# A nanobody against a Deinococcus DsbD N-terminal domain protein

The target is a thiol:disulfide interchange protein DsbD N-terminal domain-containing protein from Deinococcus.

Target sequence: MIPSALLLTLALGAPTLDVRVSAQPGTTFSALAPSTVTVNVGGRDHVRPLRGVPDPSTPDAYTRLLPARLTLPAGTRGPATVRLRLFLCDKARGLCTVQEQTRRVLLTPGRALVVAFNAAPQGWQP

Starting nanobody, numbered sequentially along its chain: QVKLEESGGGSVQAGGSLRLSCAASGHISSLALMGWFRQVPGKEREGVARISTRNDKTWYADSVRDRFTISQDNAKNTVYLQMNSLKLEDTAIYYCTLLMVDVSSGSGLIQVWGQGTQVTVSS

Backbone model:
């Protein structure tokens, strides 16, 4: 016999984030170290390395990053930040940099969110 | 920490050849991408050639393909740029660069630049 309270507790859903990164033409991502996505909620970080599609013409680089799906603990809710740390390169110039982007989202148990980012080379700094 | 030292620059007549060297010293991770950029004063830096120290894969800018060859000596942490059939438009400051994993953090990337060496091609 399963008590009703136990069934209700197990029904609390895990929020999921589908993090997608698009890029301007001429952008690659370094494969020498992982770019990452970090979701902070309730003061806790949930970190996931981003995977990519190898660029056959550029050593140790990806042509694009694959979507990352993060499933957070069941019952997780409230304001969250989604922070990318990207190792991106301008393919034509061969210059690489670290770029950070942040989005704020509201997590709801059992809900899935798509969070989209656009990576583009900015002015390169020394 | 990591230092890059370029050598081999100088003046040469059009059609001539030069060989640049870049030696890396200091603590260098086993994963590195080394290469050359050039800059004409008043213009943005442009990539010339790159080589992966891990697997010897190379990349060349279209403007230098078939004339320039990048190579490496992993035992000396040194890369070479053989520049043949030099043209007036190859005149620039040539910078060696290294991109590597930051061994202290294990997750970061470090890009290091040399001081530059002048290449001048005259008619």
């Amino acid at each position: 016999m399963i008590p009703s309270a136990l069934l209700l507790t197990l029904a609390l859903g895990a929020p999921t984030l589908d993090v997608r990164v698009s890029a301007q033409p001429g952008t690659t991502f370094s494969a020498l170290a992982p770019s990452t996505v970090t979701v902070n909620v309730g003061g806790r970080d949930h970190v996931r390395p981003l995977r990519g599609v190898p660029d056959p013409s550029t050593p140790d680089a990806y042509t694009r990053l694959l979507p990352a799906r993060l499933t957070l603990p069941a019952g997780t809710r409230g304001p969250a930040t989604v922070r990318l740390r990207l190792f991106l390169c301008d393919k034509a110039r061969g210059l690489c940099t670290v770029q950070e982007q942040t989005r704020r989202v509201l997590l709801t148990p059992g809900r899935a969110l798509v969070v989209a980012f656009n990576a583009a080379p900015q002015g390169w700094q020394p | 920490q990591v230092k890059l030292e370029e050598s081999g620059g100088g003046s040469v007549q059009a059609g001539g050849s030069l060989r640049l060297s870049c030696a890396a010293s200091g603590h260098i991770s086993s994963l590195a991408l080394m290469g050359w950029f050039r800059q004409v004063p008043g213009k943005e830096r442009e990539g010339v050639a790159r080589i992966s120290t891990r697997n010897d894969k190379t990349w060349y800018a279209d403007s230098v393909r078939d004339r320039f060859t990048i190579s490496q000596d992993n035992a000396k942490n040194t890369v070479y740029l053989q520049m043949n059939s030099l043209k007036l438009e190859d005149t620039a400051i040539y910078y060696c660069t290294l991109l590597m994993v930051d061994v202290s953090s294990g997750s970061g990337l470090i890009q290091v630049w040399g001081q530059g060496t002048q290449v001048t091609v005259s008619s």

Every structure and every effect on binding described here is a computer prediction, not a measurement.

## CDR3 and the target's strands

The first design evaluates Gln111 to Arg, and the resulting nanobody is predicted to be a looser binder than the running best, here the starting sequence. Gln111, in CDR3, hydrogen-bonds to the backbone of the target's Cys96. The arginine variant cannot be placed reliably on the target, perhaps because the longer side chain fits poorly where that bond forms. Glutamine stays.

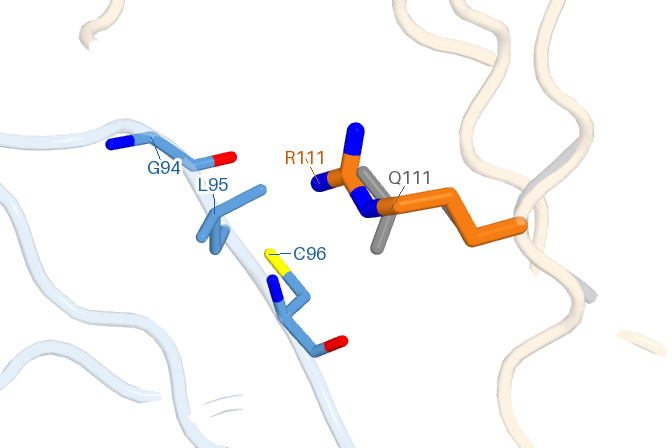
Gln111 to Arg, overlaid on the earlier pose beside the target's Gly94, Leu95 and Cys96, with the old side chain gray, the new one orange and target residues blue. Each close-up shows one of several predicted models, with close polar atoms joined by dashes; a bond that most other predictions lack is treated as absent in the text.

## The target's Pro59–Asp60 loop and Phe87 surface

If the binder takes on Leu33 to Thr and Ser107 to Gly, its engagement with the target is predicted to be enhanced. In CDR1, Leu33 rests against the target's Pro59, whereas threonine hydrogen-bonds to the neighboring Asp60. In CDR3, Ser107 grazes the target's Arg85 and Phe87, and glycine just as lightly meets Ala33 and Phe87. A hydroxyl suits an acidic partner, but the gain cannot be assigned to either substitution alone. Both enter the running best.

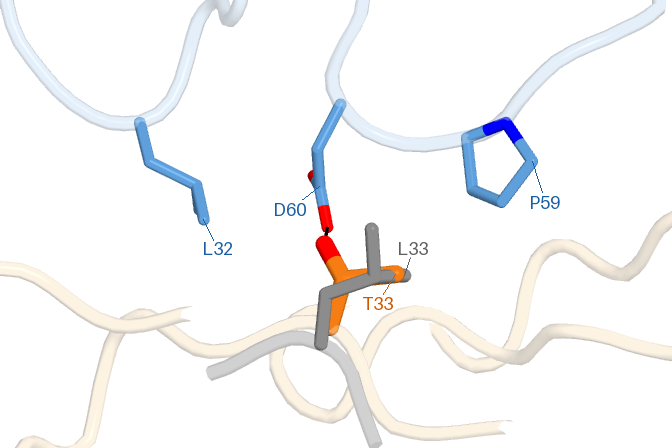
Leu33 to Thr, with the target's Leu32, Pro59 and Asp60.

Ser52 to Lys probably impairs binding, according to the prediction. Ser52, in CDR2, also hydrogen-bonds to the target's Asp60, and with lysine no dependable complex emerges. A positive charge might seem a good match for aspartate, but lysine is probably too long for a place that a short hydroxyl fills. Serine is kept.

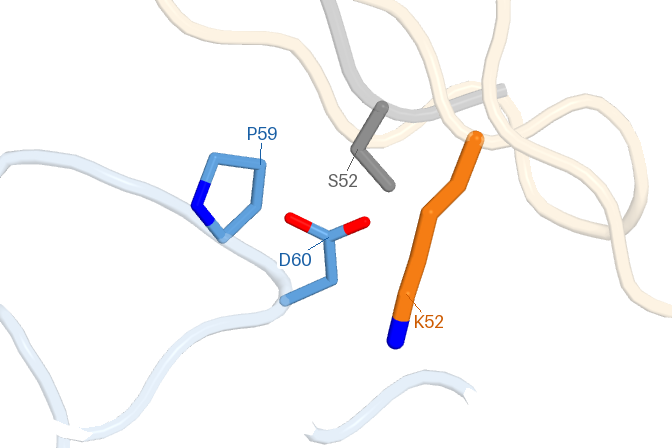
Ser52 to Lys, with the target's Pro59 and Asp60.

The next design tests Leu109 to Phe, and the result is a predicted tighter binder than the running best. Leu109, in CDR3, contacts the target's Phe87. The phenylalanine ring spreads over Ser30, Phe87, Cys96, Thr97 and Val98, all in target strands. The binder's Val101 also reaches Phe87, although its Trp113 loses the target's Leu95. A broad ring seems to cover this largely nonpolar surface better, and Phe109 is carried forward.

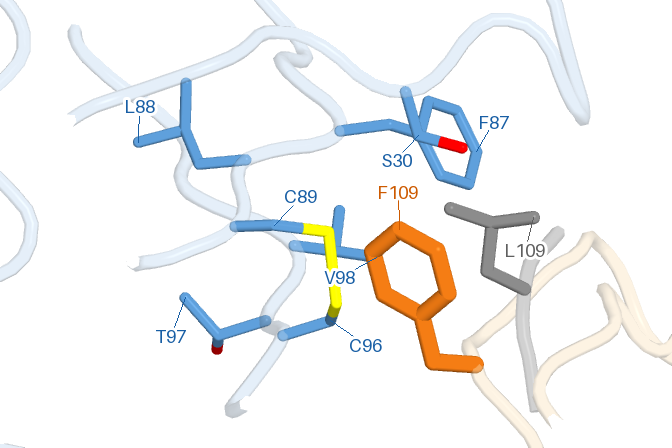
Leu109 to Phe, with the target's Ser30, Phe87, Cys96, Thr97 and Val98.

With Thr33 to Tyr, the binder's engagement is expected to be severely impaired. Thr33 hydrogen-bonds to the target's Asp60, while the tyrosine variant has no trustworthy pose. Tyrosine also has a hydroxyl, but carries it at the far end of a large ring, probably too far out to make the same bond. Threonine remains.

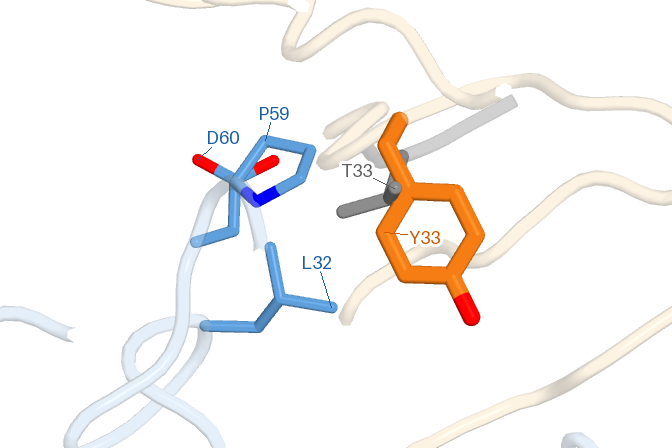
Thr33 to Tyr, overlaid on the earlier pose, with the target's Leu32, Pro59 and Asp60.

Thr33 to His together with Ile51 to Phe is predicted to impair binding. Histidine keeps the hydrogen bond to the target's Asp60 and adds contact with its Leu32. In CDR2, Ile51 only brushes the target's Pro59, and phenylalanine makes no lasting contact. Elsewhere, the binder's Lys57 loses the target's Pro56, and the Gly107 backbone loses a hydrogen bond to the target's Arg85. Either ring might shift the loops, and neither substitution is kept.

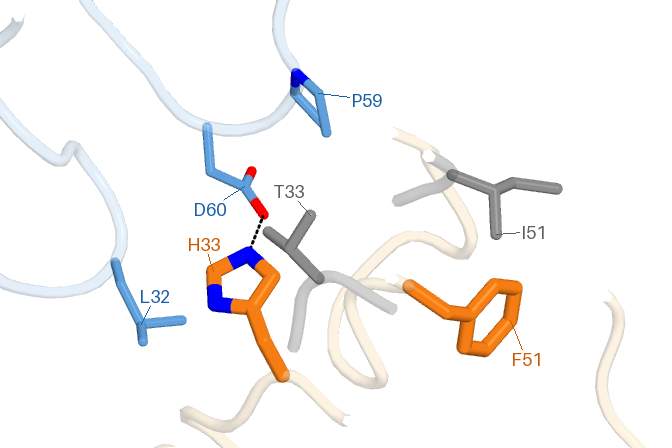
Thr33 to His and Ile51 to Phe, with the target's Leu32, Pro59 and Asp60.

Arg54 to Lys and Phe109 to Thr are evaluated together, and the nanobody is predicted to bind far more loosely than the running best. Arg54, in CDR2, forms a salt bridge with the target's Asp60, and Phe109 covers the strand surface around Phe87. The variant's position on the target is uncertain. Lysine keeps the charge but changes its geometry, and threonine offers little nonpolar surface, so either could be responsible. Both are discarded.

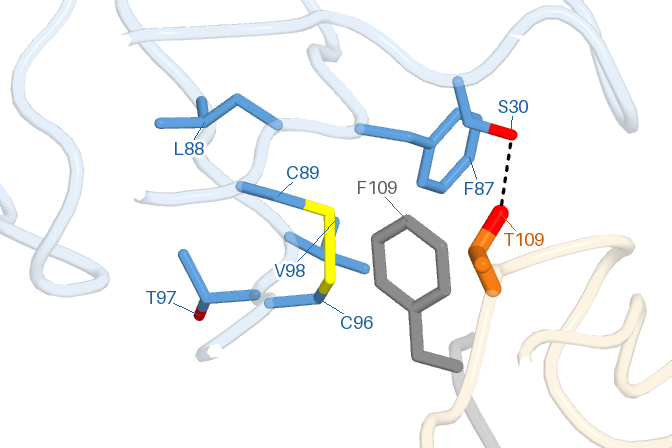
Phe109 to Thr, with the target's Ser30, Phe87, Cys96, Thr97 and Val98.

If the binder takes on Ile51 to Tyr and Phe109 to Ala, the modelled engagement is greatly weakened, and no convincing arrangement is found. Alanine removes the ring that lies on the target's strands, while tyrosine adds bulk where Ile51 scarcely reaches the target's Pro59. Loss of the ring is a plausible cause, though not an isolated one. The running best is unchanged.

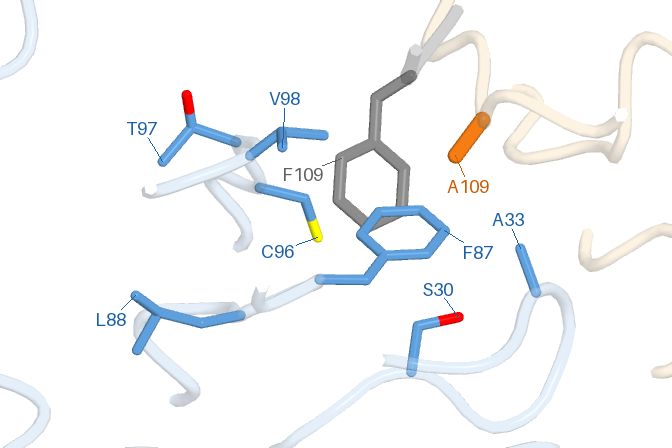
Phe109 to Ala, with target residues including Ser30, Phe87, Cys96 and Val98.

Thr33 to Ser is predicted to impair binding sharply. Serine retains the hydroxyl that Thr33 offers to the target's Asp60, yet the complex can no longer be modelled with confidence. The contacts do not explain so large a loss. Threonine's methyl group may orient the hydroxyl or fill space that serine leaves empty. Thr33 stays.

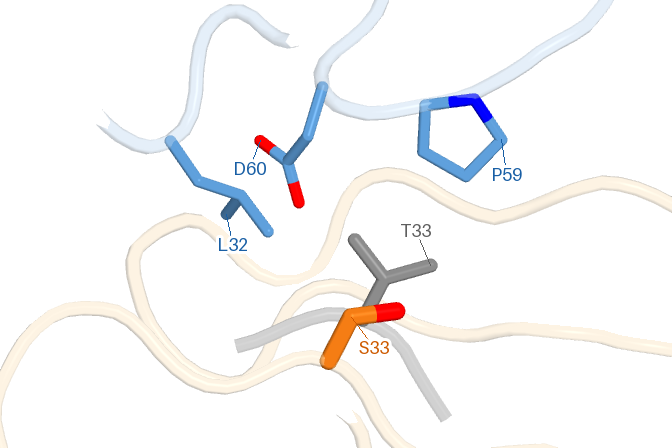
Thr33 to Ser, with the target's Leu32, Pro59 and Asp60.

The design combining Ala32 to Leu with Phe109 to Met is computed to be a much looser binder than the running best, with no reliable pose. The binder's Ala32, in CDR1, lies at the fringe of the target's Leu32 and Asp60, where a larger residue may cause crowding. Methionine is nonpolar but lacks the flat, rigid face that Phe109 presents to the strands. The effects cannot be separated, and neither change is retained.

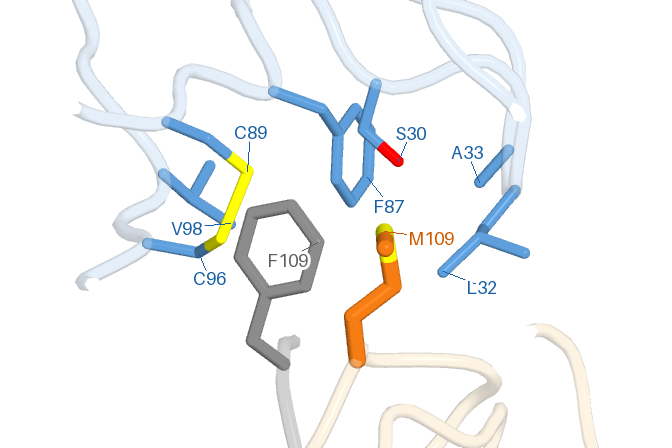
Phe109 to Met, overlaid on the earlier pose, with target residues including Ser30, Phe87, Cys96 and Val98.

Given Ser52 to Tyr and Val101 to Tyr, engagement is expected to be strongly impaired. Ser52 bonds to the target's Asp60, and Val101, in CDR3, nestles against the target's Leu32, Ala33 and Phe87. With both tyrosines, the binder finds no well-defined position. Either ring may be too large for a site held by a compact side chain, and the original residues stay.

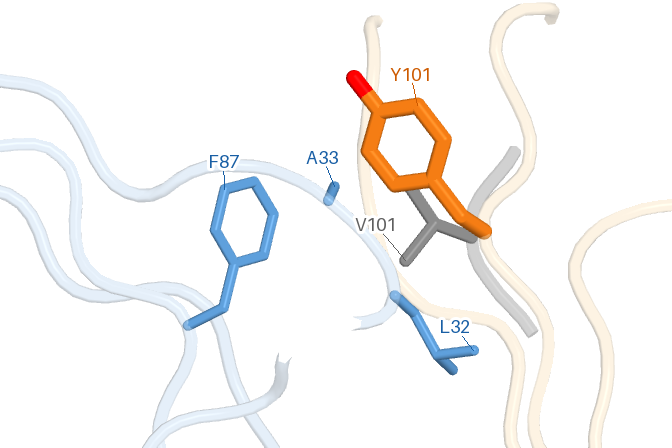
Val101 to Tyr, with the target's Leu32, Ala33 and Phe87.

## CDR2, CDR3 and the target's loops

Arg50 to Trp, by prediction, greatly impairs binding. Arg50, in CDR2, lies against the target's Pro59 and hydrogen-bonds to the backbone of Lys91, linking separate target loops. The tryptophan variant yields no credible complex, probably because a rigid ring cannot reproduce arginine's long reach and polar tip. Arginine is retained.

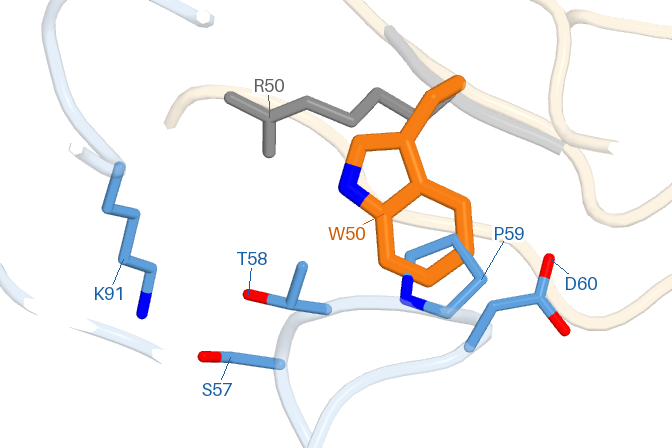
Arg50 to Trp, overlaid on the earlier pose, with target residues including Pro59, Asp60 and Lys91.

Lys57 to Ile is examined next, and the resulting nanobody is a tighter predicted binder than the running best. Lys57, in CDR2, touches the target's Pro56 and Pro59. Isoleucine lies along the whole stretch of Pro56, Ser57, Thr58 and Pro59, and the binder's Ser52 gains contact with Pro59 too.

There are costs. The binder's Arg54 loses its salt bridge to Asp60, its Trp59 leaves the target's Ser57, and its Gln111 gives up a hydrogen bond, by now to the backbone of the target's Gly94. A better nonpolar fit against the proline-bearing loop appears to outweigh these losses, and Ile57 joins the running best.

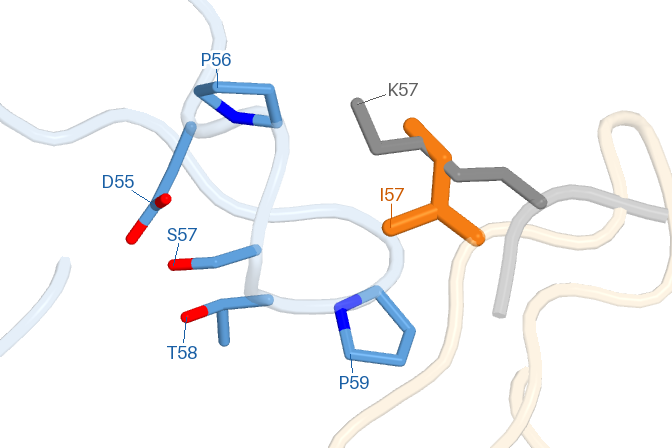
Lys57 to Ile, with the target's loop from Asp55 to Pro59.

If the binder now takes on Gln111 to Arg, its engagement is predicted to be enhanced. In this background Gln111 only skims the target's Gly94 and Leu95. Arginine hydrogen-bonds to the Gly94 backbone and reaches the target's Pro126, while the binder's Thr33 and Arg50 gain contact with Pro59. The same substitution was unfavorable in the first design, where it replaced a glutamine that was making a hydrogen bond. Here there seems to be little to lose, and the extra length finds a use. Arg111 is carried forward.

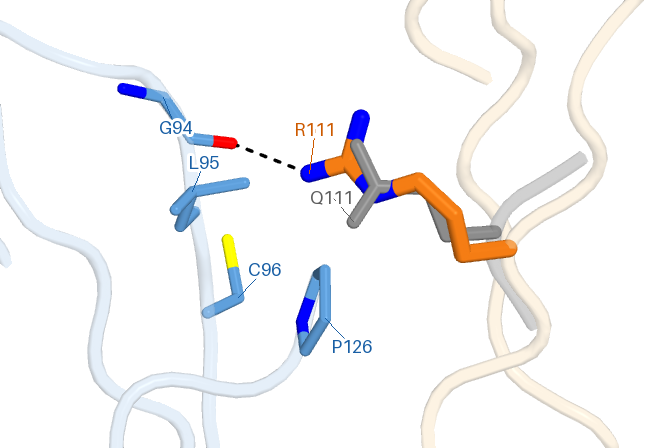
Gln111 to Arg, with the target's Gly94, Leu95, Cys96 and Pro126.

Arg54 to Ser is expected to impair binding severely, and it leaves the pose unresolved. Arg54 has no persistent target contact at this stage, so the contacts do not account for the result. It may support the shape of CDR2 or supply positive charge near the target's Asp60. Arginine stays.

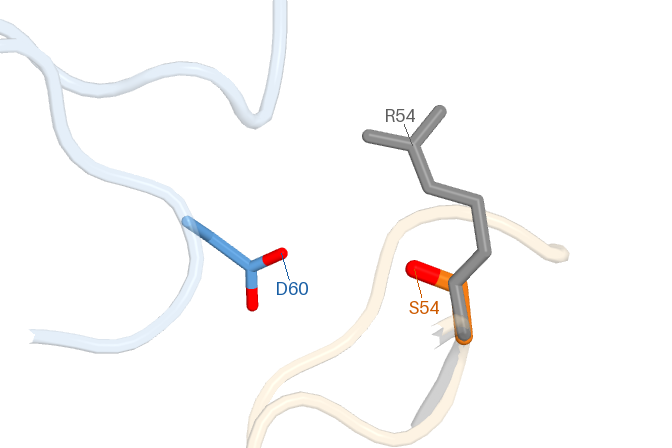
Arg54 to Ser, overlaid on the earlier pose, with the target's Asp60.

With Arg50 to Gln under evaluation, the prediction is a far looser binder than the running best. Glutamine makes only glancing contact with the target's Pro59 and lacks arginine's hydrogen bond to the Lys91 backbone. The binder's Arg111 also loses the target's Pro126. As with tryptophan, the replacement appears unable to span both loops, and Arg50 is kept.

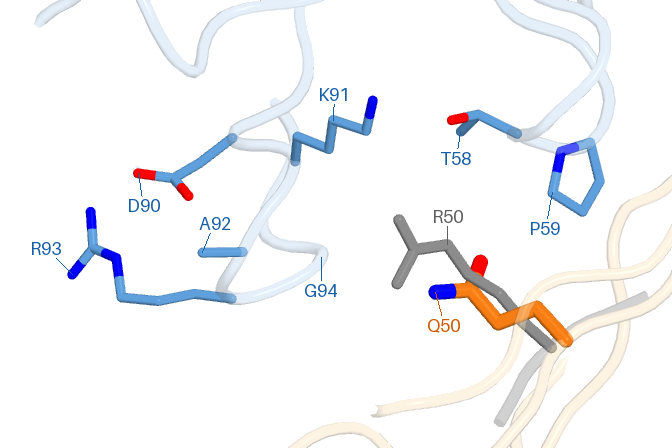
Arg50 to Gln, with target residues including Thr58, Pro59, Asp90 and Lys91.

## The whole interface

The best design overall carries Leu33 to Thr, Lys57 to Ile, Ser107 to Gly, Leu109 to Phe and Gln111 to Arg. It is predicted to bind far better than the starting nanobody, and its interface is modelled with confidence.

Final sequence: QVKLEESGGGSVQAGGSLRLSCAASGHISSLATMGWFRQVPGKEREGVARISTRNDITWYADSVRDRFTISQDNAKNTVYLQMNSLKLEDTAIYYCTLLMVDVSSGGGFIRVWGQGTQVTVSS

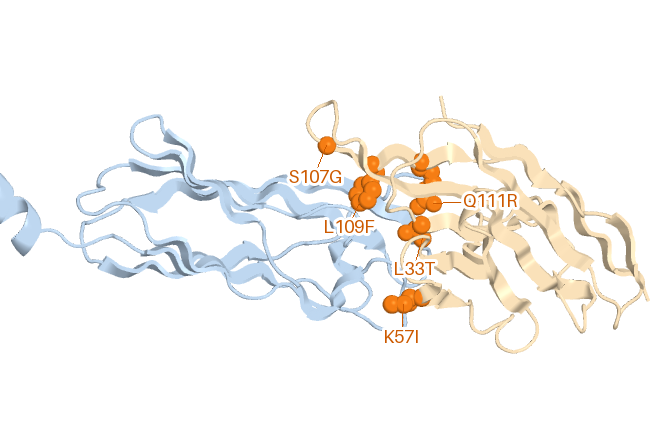
The final complex, with the target pale blue, the binder pale orange and the side chains that differ from the start shown as orange spheres.

At the target's Pro59–Asp60 loop, the predictions favor compact hydrogen-bond donors, the binder's Thr33 and Ser52, with nonpolar cover from Ile57 and Trp59. They favor arginine at binder position 50, which reaches from Pro59 to the Lys91 backbone, and at position 54, despite its lack of a steady contact.

On the target's strands around Phe87 and Cys96, they favor an aromatic Phe109, alongside the aliphatic Leu99 and Val101, which also meet the target's Leu32. The backbones of the binder's Gly106 and Gly107 bond to the target's Arg85, and the framework's Phe37 and Glu44 hold the target's Arg93 by packing and a salt bridge. Arg111 reaches the target's Gly94 and Pro126, but is favored only with the other substitutions in place.

The predictions argue against tyrosine or serine at binder position 33, lysine at 52, and giving up Arg50 or Arg54. Replacing Phe109 or putting rings at 51, 52 or 101 also looks unfavorable, although those changes appear only in pairs and their individual costs are unknown.